# Designing a minibinder against a CPCC domain protein

The target is a cysteine-rich CPCC domain-containing protein from Bacteroidota.

Target sequence: MKEPKEHIDNIKVRRDFFQKNFDLKIGLQRTDVNSAEVLKNSCPVCGYLTLDERNAFDICGICFWEDDGIDDFEENEESGPNHMTLKEGRLIFQEAKSKLLNTKFNDNNLIEKLKNSFIKLDNFINQNNSTNEIIKLQNEILDLLTKNKVYGIEKLFSK

Starting binder sequence: MRWRRSKPGGDSPQEVLKYLLENDIDGEDFVKLYVLAVWAYANADEDPEAEAEADAFDEAVLQ

Backbone model:
């Protein structure tokens, strides 16, 4: 069990940060279409600014959550598209990210670059950097995840 | 970006992650399979190789 350092509270830290600094200031986007700026919404699972519109079945590019609008008030409710609760989805993402960050990949520079990009992104969030720079780093992570086939199918069941 | 959606009887991308964790995939192998799954589901509509990998993940999760 890897409870103390990384898992449950990291996601809530990101959500709290964005609520204070971005989502609450921009939360008007959910109901206020006359805003001059349209910004991303924080994913309820991973906390990153990946969703164009809440409750529109948009899929988070970082953690794969399909957003049916469930959030903190309904954390223990089953999400239909995801076939699990929000709480479960958060634990799964935290464990997946922990495995990525705590494993050394001597044979793959692209995965090490992915690890470093997550570290840099989290540091930028903690340092209260601009929304544009945070989104830029998120896009670099999405590009690394989606534009490169690193391994083949034969690794699916390898231990 | 538009992920491959579940077919009748298929799974969500989030369920693939759950499957990997539940099947004692650990460390380096988990991350390699995760990175492959993200690429496969993100590209399955445009790339036949990605479609084949996504189908393999769907098959594995159904077992």
């Amino acid at each position: 069990m890897k409870e103390p350092k990384e898992h449950i509270d990291n996601i809530k830290v990101r959500r709290d940060f964005f609520q204070k600094n971005f989502d609450l200031k921009i939360g008007l986007q959910r109901t206020d279409v006359n805003s001059a700026e349209v910004l991303k919404n924080s994913c309820p699972v991973c906390g990153y600014l990946t969703l164009d519109e809440r409750n529109a079945f948009d899929i988070c590019g970082i953690c794969f959550w399909e957003d049916d609008g469930i959030d903190d008030f309904e954390e223990n409710e089953e999400s239909g598209p995801n076939h699990m609760t929000l709480k479960e989805g958060r634990l799964i993402f935290q464990e997946a990210k922990s495995k990525l960050l705590n494993t050394k990949f001597n044979d793959n520079n692209l995965i090490e670059k992915l690890k470093n990009s997550f570290i840099k992104l989290d540091n930028f969030i903690n340092q209260n950097n601009s929304t544009n720079e945070i989104i830029k780093l998120q896009n670099e992570i999405l590009d690394l995840l989606t534009k490169n086939k690193v391994y083949g199918i034969e690794k699916l069941f390898s231990k | 970006m538009r992920w491959r959606r579940s077919k009748p009887g298929g799974d969500s991308p989030q369920e693939v992650l759950k499957y990997l964790l539940e099947n004692d995939i650990d460390g380096e192998d988990f991350v390699k399979l995760y990175v492959l799954a993200v690429w496969a589901y993100a590209n399955a509509d445009e790339d036949p190789e990605a479609e084949a990998e996504a189908d393999a993940f769907d098959e594995a999760v159904l077992q």

However plausible, all structures and binding effects here are computed predictions, not measurements.

## Helices 1 and 2 around target F64

The first mutant carries Q14I in binder helix 1, where the glutamine lies against target W65 and M84. It is predicted to bind more tightly and becomes the baseline, the design that later mutants build on and are compared with. Isoleucine keeps those neighbors, adds target F64 and N82, and forms a backbone hydrogen bond with F64. Nearby, binder S12 gains hydrogen bonds to target P81 and N82. A nonpolar side chain probably suits this largely hydrophobic patch and helps seat the helix.

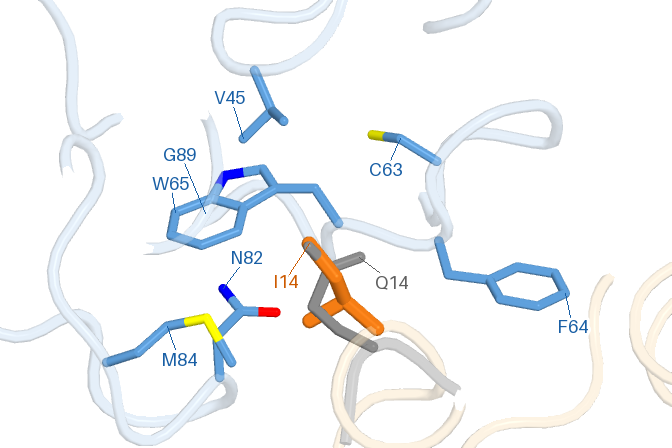
Q14I, with the old side chain in gray, the new one in orange, and target residues including F64, W65, N82 and M84 in blue. Throughout, dashed lines are the polar contacts of just the one model drawn; the text goes by what most predictions agree on, which may be fewer bonds.

In helix 2, V38A trims a valine that contacts target F64 and L145. Predicted binding is stronger, so the substitution is kept. Alanine retains both contacts, while binder L17 and Y34 now reach target F64 as well. The branched valine may have held the surrounding side chains away from the target.

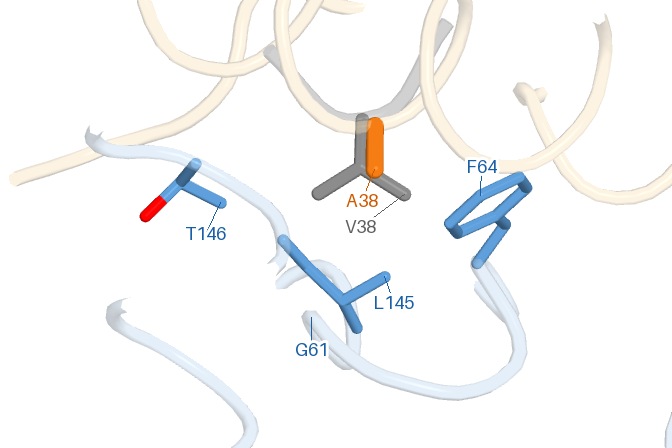
V38A beside target G61, F64, L145 and T146.

## The target stretch from T146 to E154

E53L replaces a helix 3 glutamate that forms a salt bridge with target K149 and a hydrogen bond to the backbone of target I153. Predicted binding is about the same, and the baseline keeps E53. Leucine gives up both bonds and rests against target E154, while binder D29 and K32 pick up target I153. The new packing may offset the loss, or the polar bonds may be worth little in competition with water.

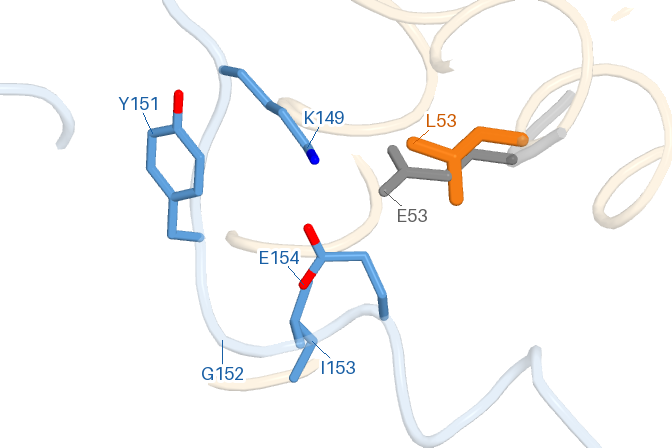
E53L with target K149, I153 and E154.

The next mutant pairs A42S, at a helix 2 contact with target T146, with E49D, at a helix 3 salt bridge to target K149. It is expected neither to help nor to hurt, and is set aside. Serine still meets target T146, but the shorter aspartate loses the bridge. That ion pair looks dispensable, at least with binder E53 still present.

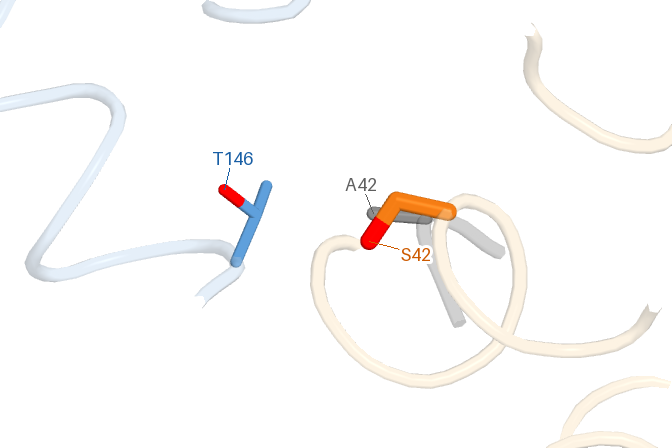
A42S next to target T146.

## The start of helix 1 and positions in helix 3

P13W changes the proline at the start of helix 1, which sits against target I59 and F64. This mutant is predicted to bind more weakly, so proline stays. Tryptophan touches the same residues, but binder W3 loses its contacts with them, and binder S12 loses its hydrogen bond to target N82. The large, rigid ring probably crowds its own neighbors.

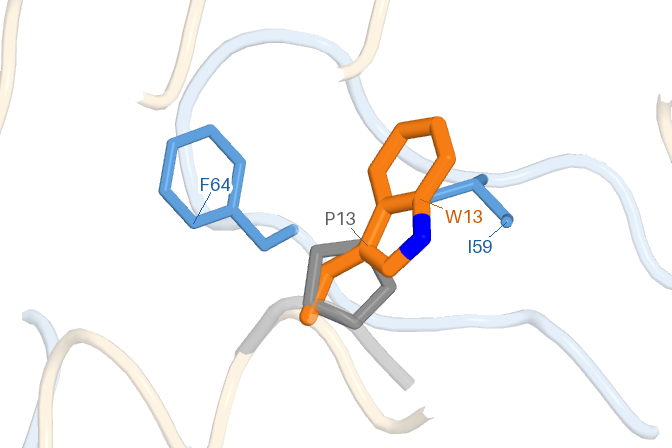
P13W against target I59 and F64.

G9D alters a binder loop glycine that grazes target H83, and comes with E53L, again replacing the glutamate bonded to target K149 and I153. Predicted binding is essentially unchanged, and neither is retained. Aspartate finds no lasting partner, and leucine only skims target K149 and E154. This supports the idea that the bonds made by binder E53 are optional.

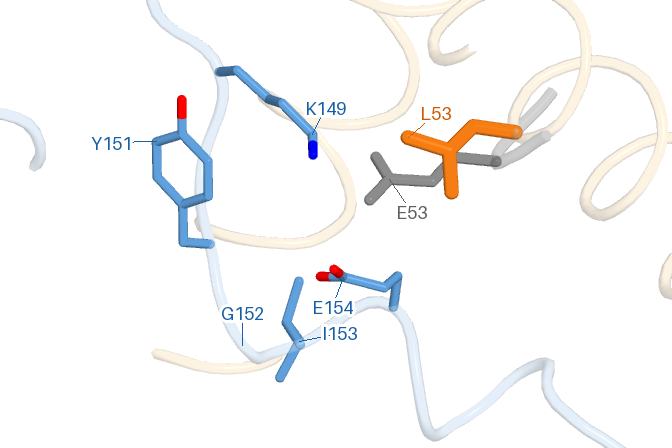
E53L near target K149, Y151, I153 and E154.

P13R revisits the proline on target I59 and F64, together with A60M at a helix 3 contact with target F157. The pair is predicted to bind about as well as the baseline, which stands. Arginine keeps the proline's contacts, while methionine has no stable contact with the target. Binder W3 loses target G61 and F64 but, unlike in P13W, holds on to I59. A flexible arginine may be easier to accommodate than tryptophan, though A60M clouds the comparison.

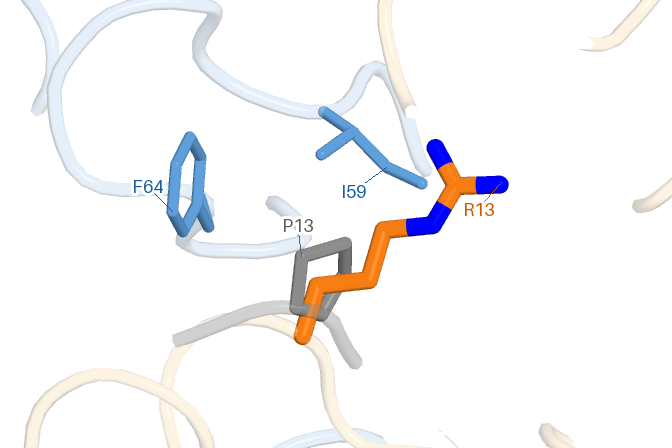
P13R with target I59 and F64.

## Helix 2 and its surroundings

D11P changes a binder loop aspartate lying loosely near target E66, P81 and H83. With it comes V31A, at a helix 2 valine surrounded by target L100, T103, F105 and I111. The mutant is predicted to bind better, and both substitutions join the baseline. Proline just brushes target H83, and alanine keeps target F105 and I111. Binder Y34 now reaches target L100 and L114, and binder L21 reaches target A96. Alanine may let the helix settle closer, and proline may stiffen the loop, but their effects cannot be separated.

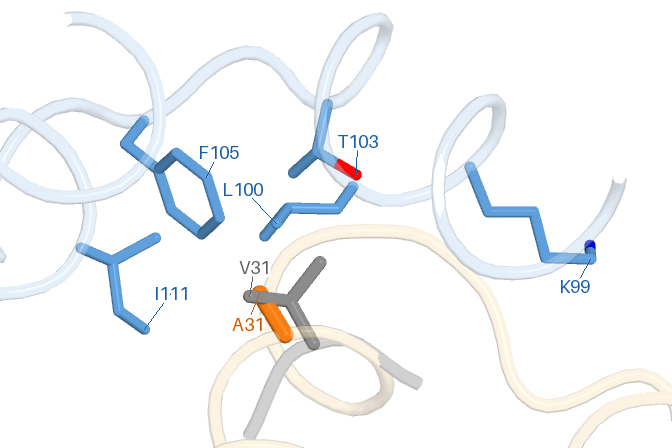
V31A among target L100, T103, F105 and I111.

L62A shortens a leucine near the end of helix 3 that has no persistent contact with the target. Predicted binding holds level, and the baseline keeps leucine. Alanine makes no lasting contact either, as expected of a position outside the interface.

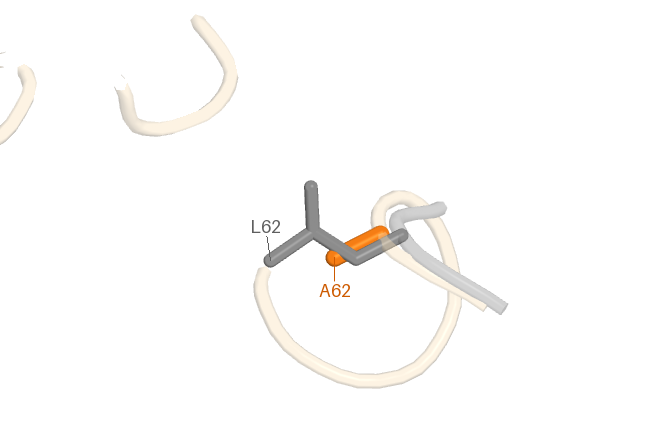
L62A, with no target residue near enough to be drawn.

L17K and Y34F are made together. Binder L17, in helix 1, touches target C63 and F64. Binder Y34, in helix 2, hydrogen-bonds to the backbone of target I62 and lies among target F64, L100, L114 and L145. The combination is expected to hurt and is dropped. Lysine keeps the leucine's contacts but brings a charge to a nonpolar patch. Phenylalanine, lacking the hydroxyl, loses the hydrogen bond, and it also parts from target F64 and L114. Either substitution, or both, could be responsible.

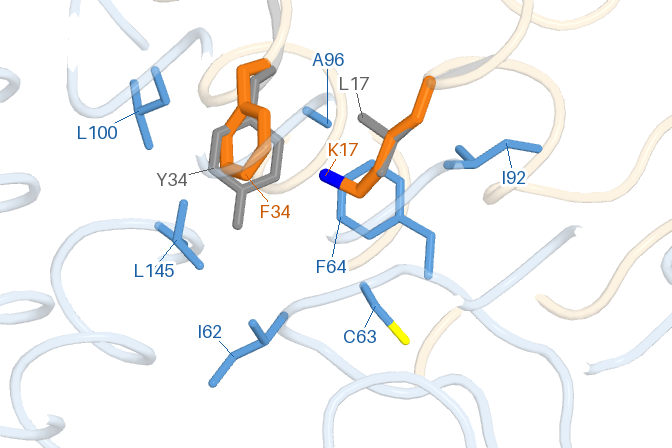
Y34F and L17K around target I62, C63, F64, L100 and L145.

R2S replaces a binder loop arginine salt-bridged to target D58, while L33M changes a helix 2 leucine touching target L156. There is no clear change in predicted binding, so neither goes forward. The salt bridge disappears, and methionine spreads across target I153, L156 and F157. The effects may cancel, or both may be small.

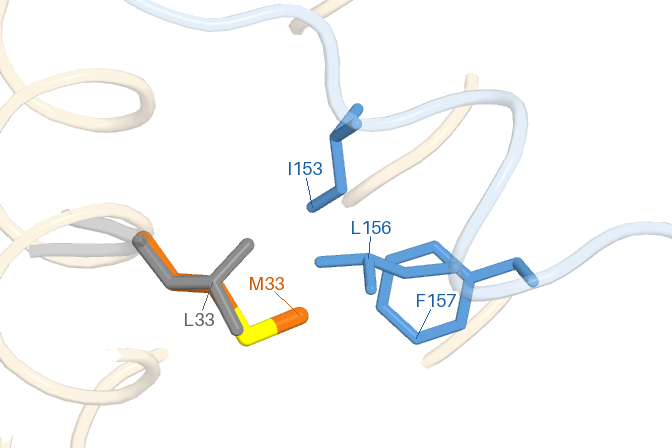
L33M alongside target I153, L156 and F157.

A37D and W39L both fall in helix 2. The alanine faces target F64, while the tryptophan lies along target N148 and K149 and shares a backbone hydrogen bond with target L145. This mutant is predicted to bind far worse and is discarded. Aspartate still meets target F64, placing a carboxylate against a nonpolar ring that cannot replace the water it would shed. Leucine makes only glancing contact with target L145, T146 and N148, and the backbone bond is gone. Both changes look costly, but their shares are unknown.

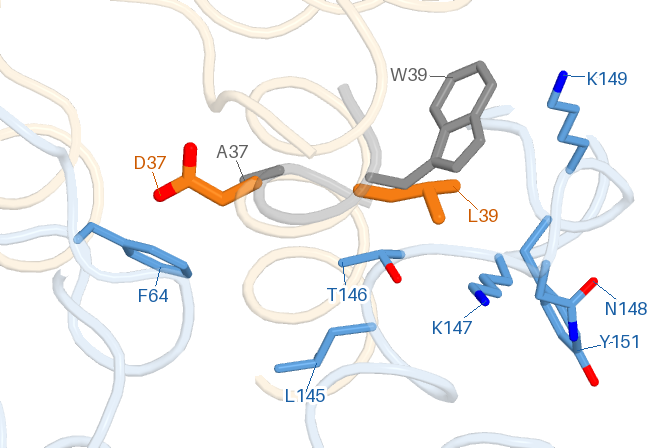
W39L and A37D with target F64, L145, N148 and K149.

K32T replaces a helix 2 lysine that leans on target I111. Predicted binding is comparable, and lysine stays. Threonine contacts target I153 instead, suggesting that the positive charge is not needed here.

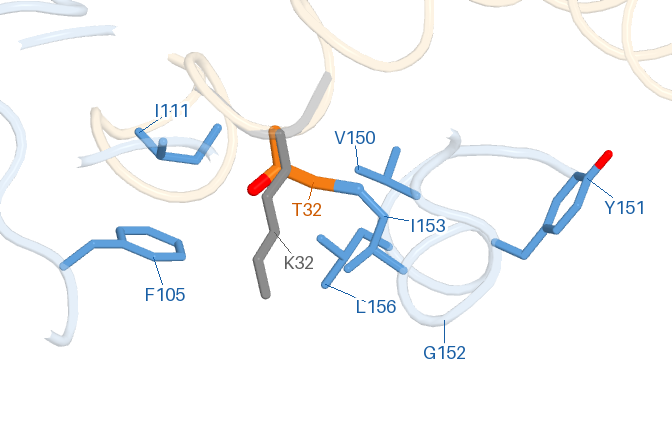
K32T near target I111, V150 and I153.

K32R exchanges that same lysine, beside target I111, for arginine. It is predicted to bind no better or worse and is not adopted. Arginine lies against target V150 and I153. With both a short neutral residue and a long charged one tolerated, the position seems permissive.

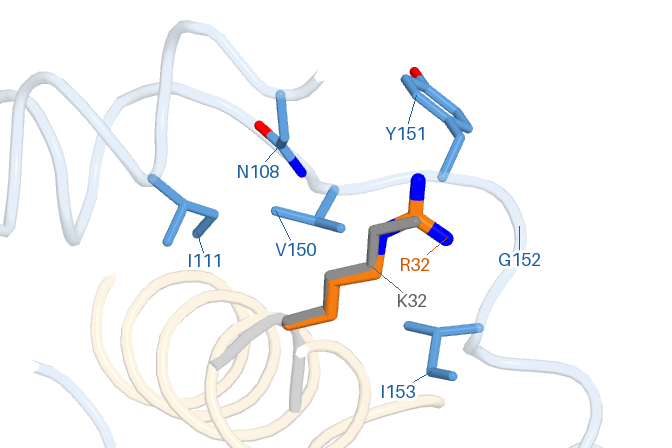
K32R near target N108, I111, V150 and I153.

## Contacts around target F64 and T146

W3L changes the tryptophan in the binder's N-terminal loop that covers target I59, G61 and F64. Predicted binding stays much as it was, and the baseline keeps tryptophan. Leucine reaches the same residues, and binder R5 adds a contact with target I59, so a smaller hydrophobic group appears sufficient.

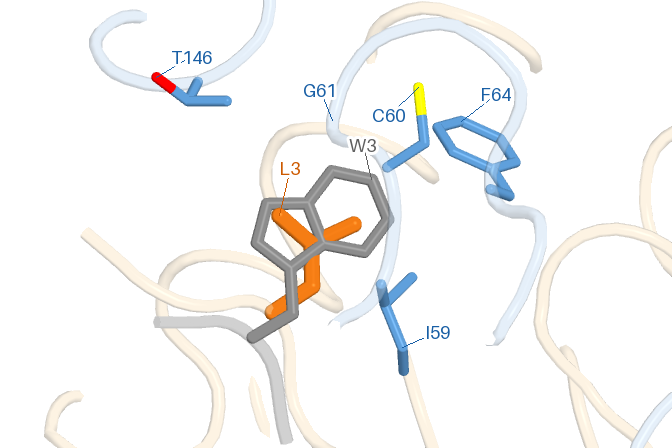
W3L over target I59, G61 and F64.

A37I enlarges the helix 2 alanine facing target F64. The mutant is predicted to bind more tightly and becomes the baseline. Isoleucine remains on that ring, and contacts shift elsewhere: binder W3, E15 and L20 gain target T146, N82 and F157, respectively, while binder L21 and L33 lose target A96 and L156. More nonpolar surface against the ring is the likely benefit, which also fits the poor prediction for the mutant containing A37D.

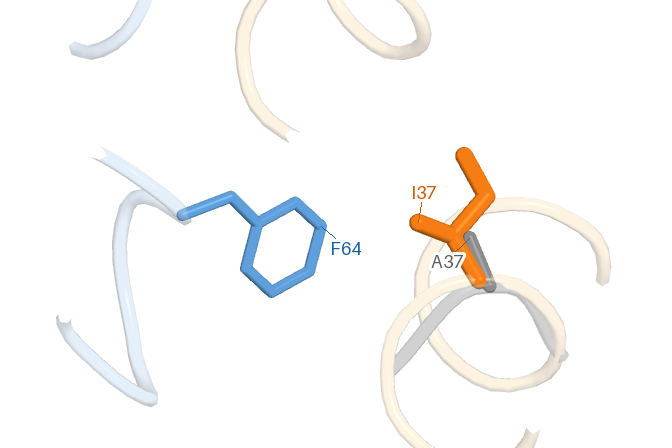
A37I facing target F64.

N43S shortens a helix 2 asparagine that hydrogen-bonds to the backbone of target T146. It is expected to make little difference, so asparagine remains. Serine loses the bond and only grazes that threonine, suggesting the bond contributes little, although a new salt bridge between binder E59 and target K159 could compensate.

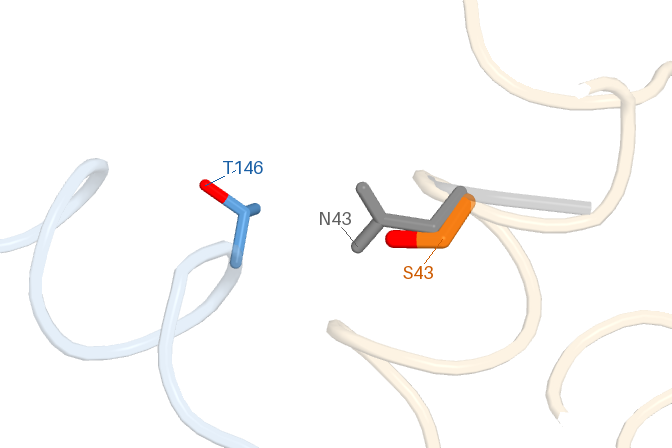
N43S beside target T146.

## The interface as a whole

The best design carries D11P, Q14I, V31A, A37I and V38A, and is predicted to bind far more tightly than the starting binder.

Its sequence: MRWRRSKPGGPSPIEVLKYLLENDIDGEDFAKLYVLIAWAYANADEDPEAEAEADAFDEAVLQ

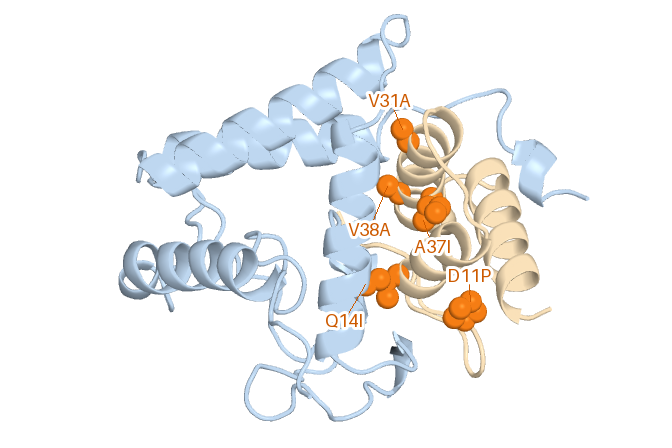
The whole final complex, with the target in pale blue, the binder in pale orange, and side chains that differ from the start as orange spheres.

The predictions favor a closely fitted nonpolar surface around target F64, extending toward target W65 and L145. Size matters position by position: isoleucine is favored at binder positions 14 and 37, yet alanine beats valine at 38. Alanine at 31 and proline at 11 are supported only as a pair.

They also favor keeping binder L17 for its nonpolar contact, Y34 for its ring and hydrogen-bonding hydroxyl, and W39 for its broad contact with target N148 and K149, though the evidence for each comes from double mutants. Binder position 3 accepts leucine or tryptophan, position 32 is tolerant, and the polar bonds at 2, 43, 49 and 53 each appear expendable.

What the predictions argue against is a bulky aromatic at binder position 13 and, with less certainty about the individual substitutions, a charge at 17 or 37, removal of the hydroxyl at 34, or a smaller side chain at 39.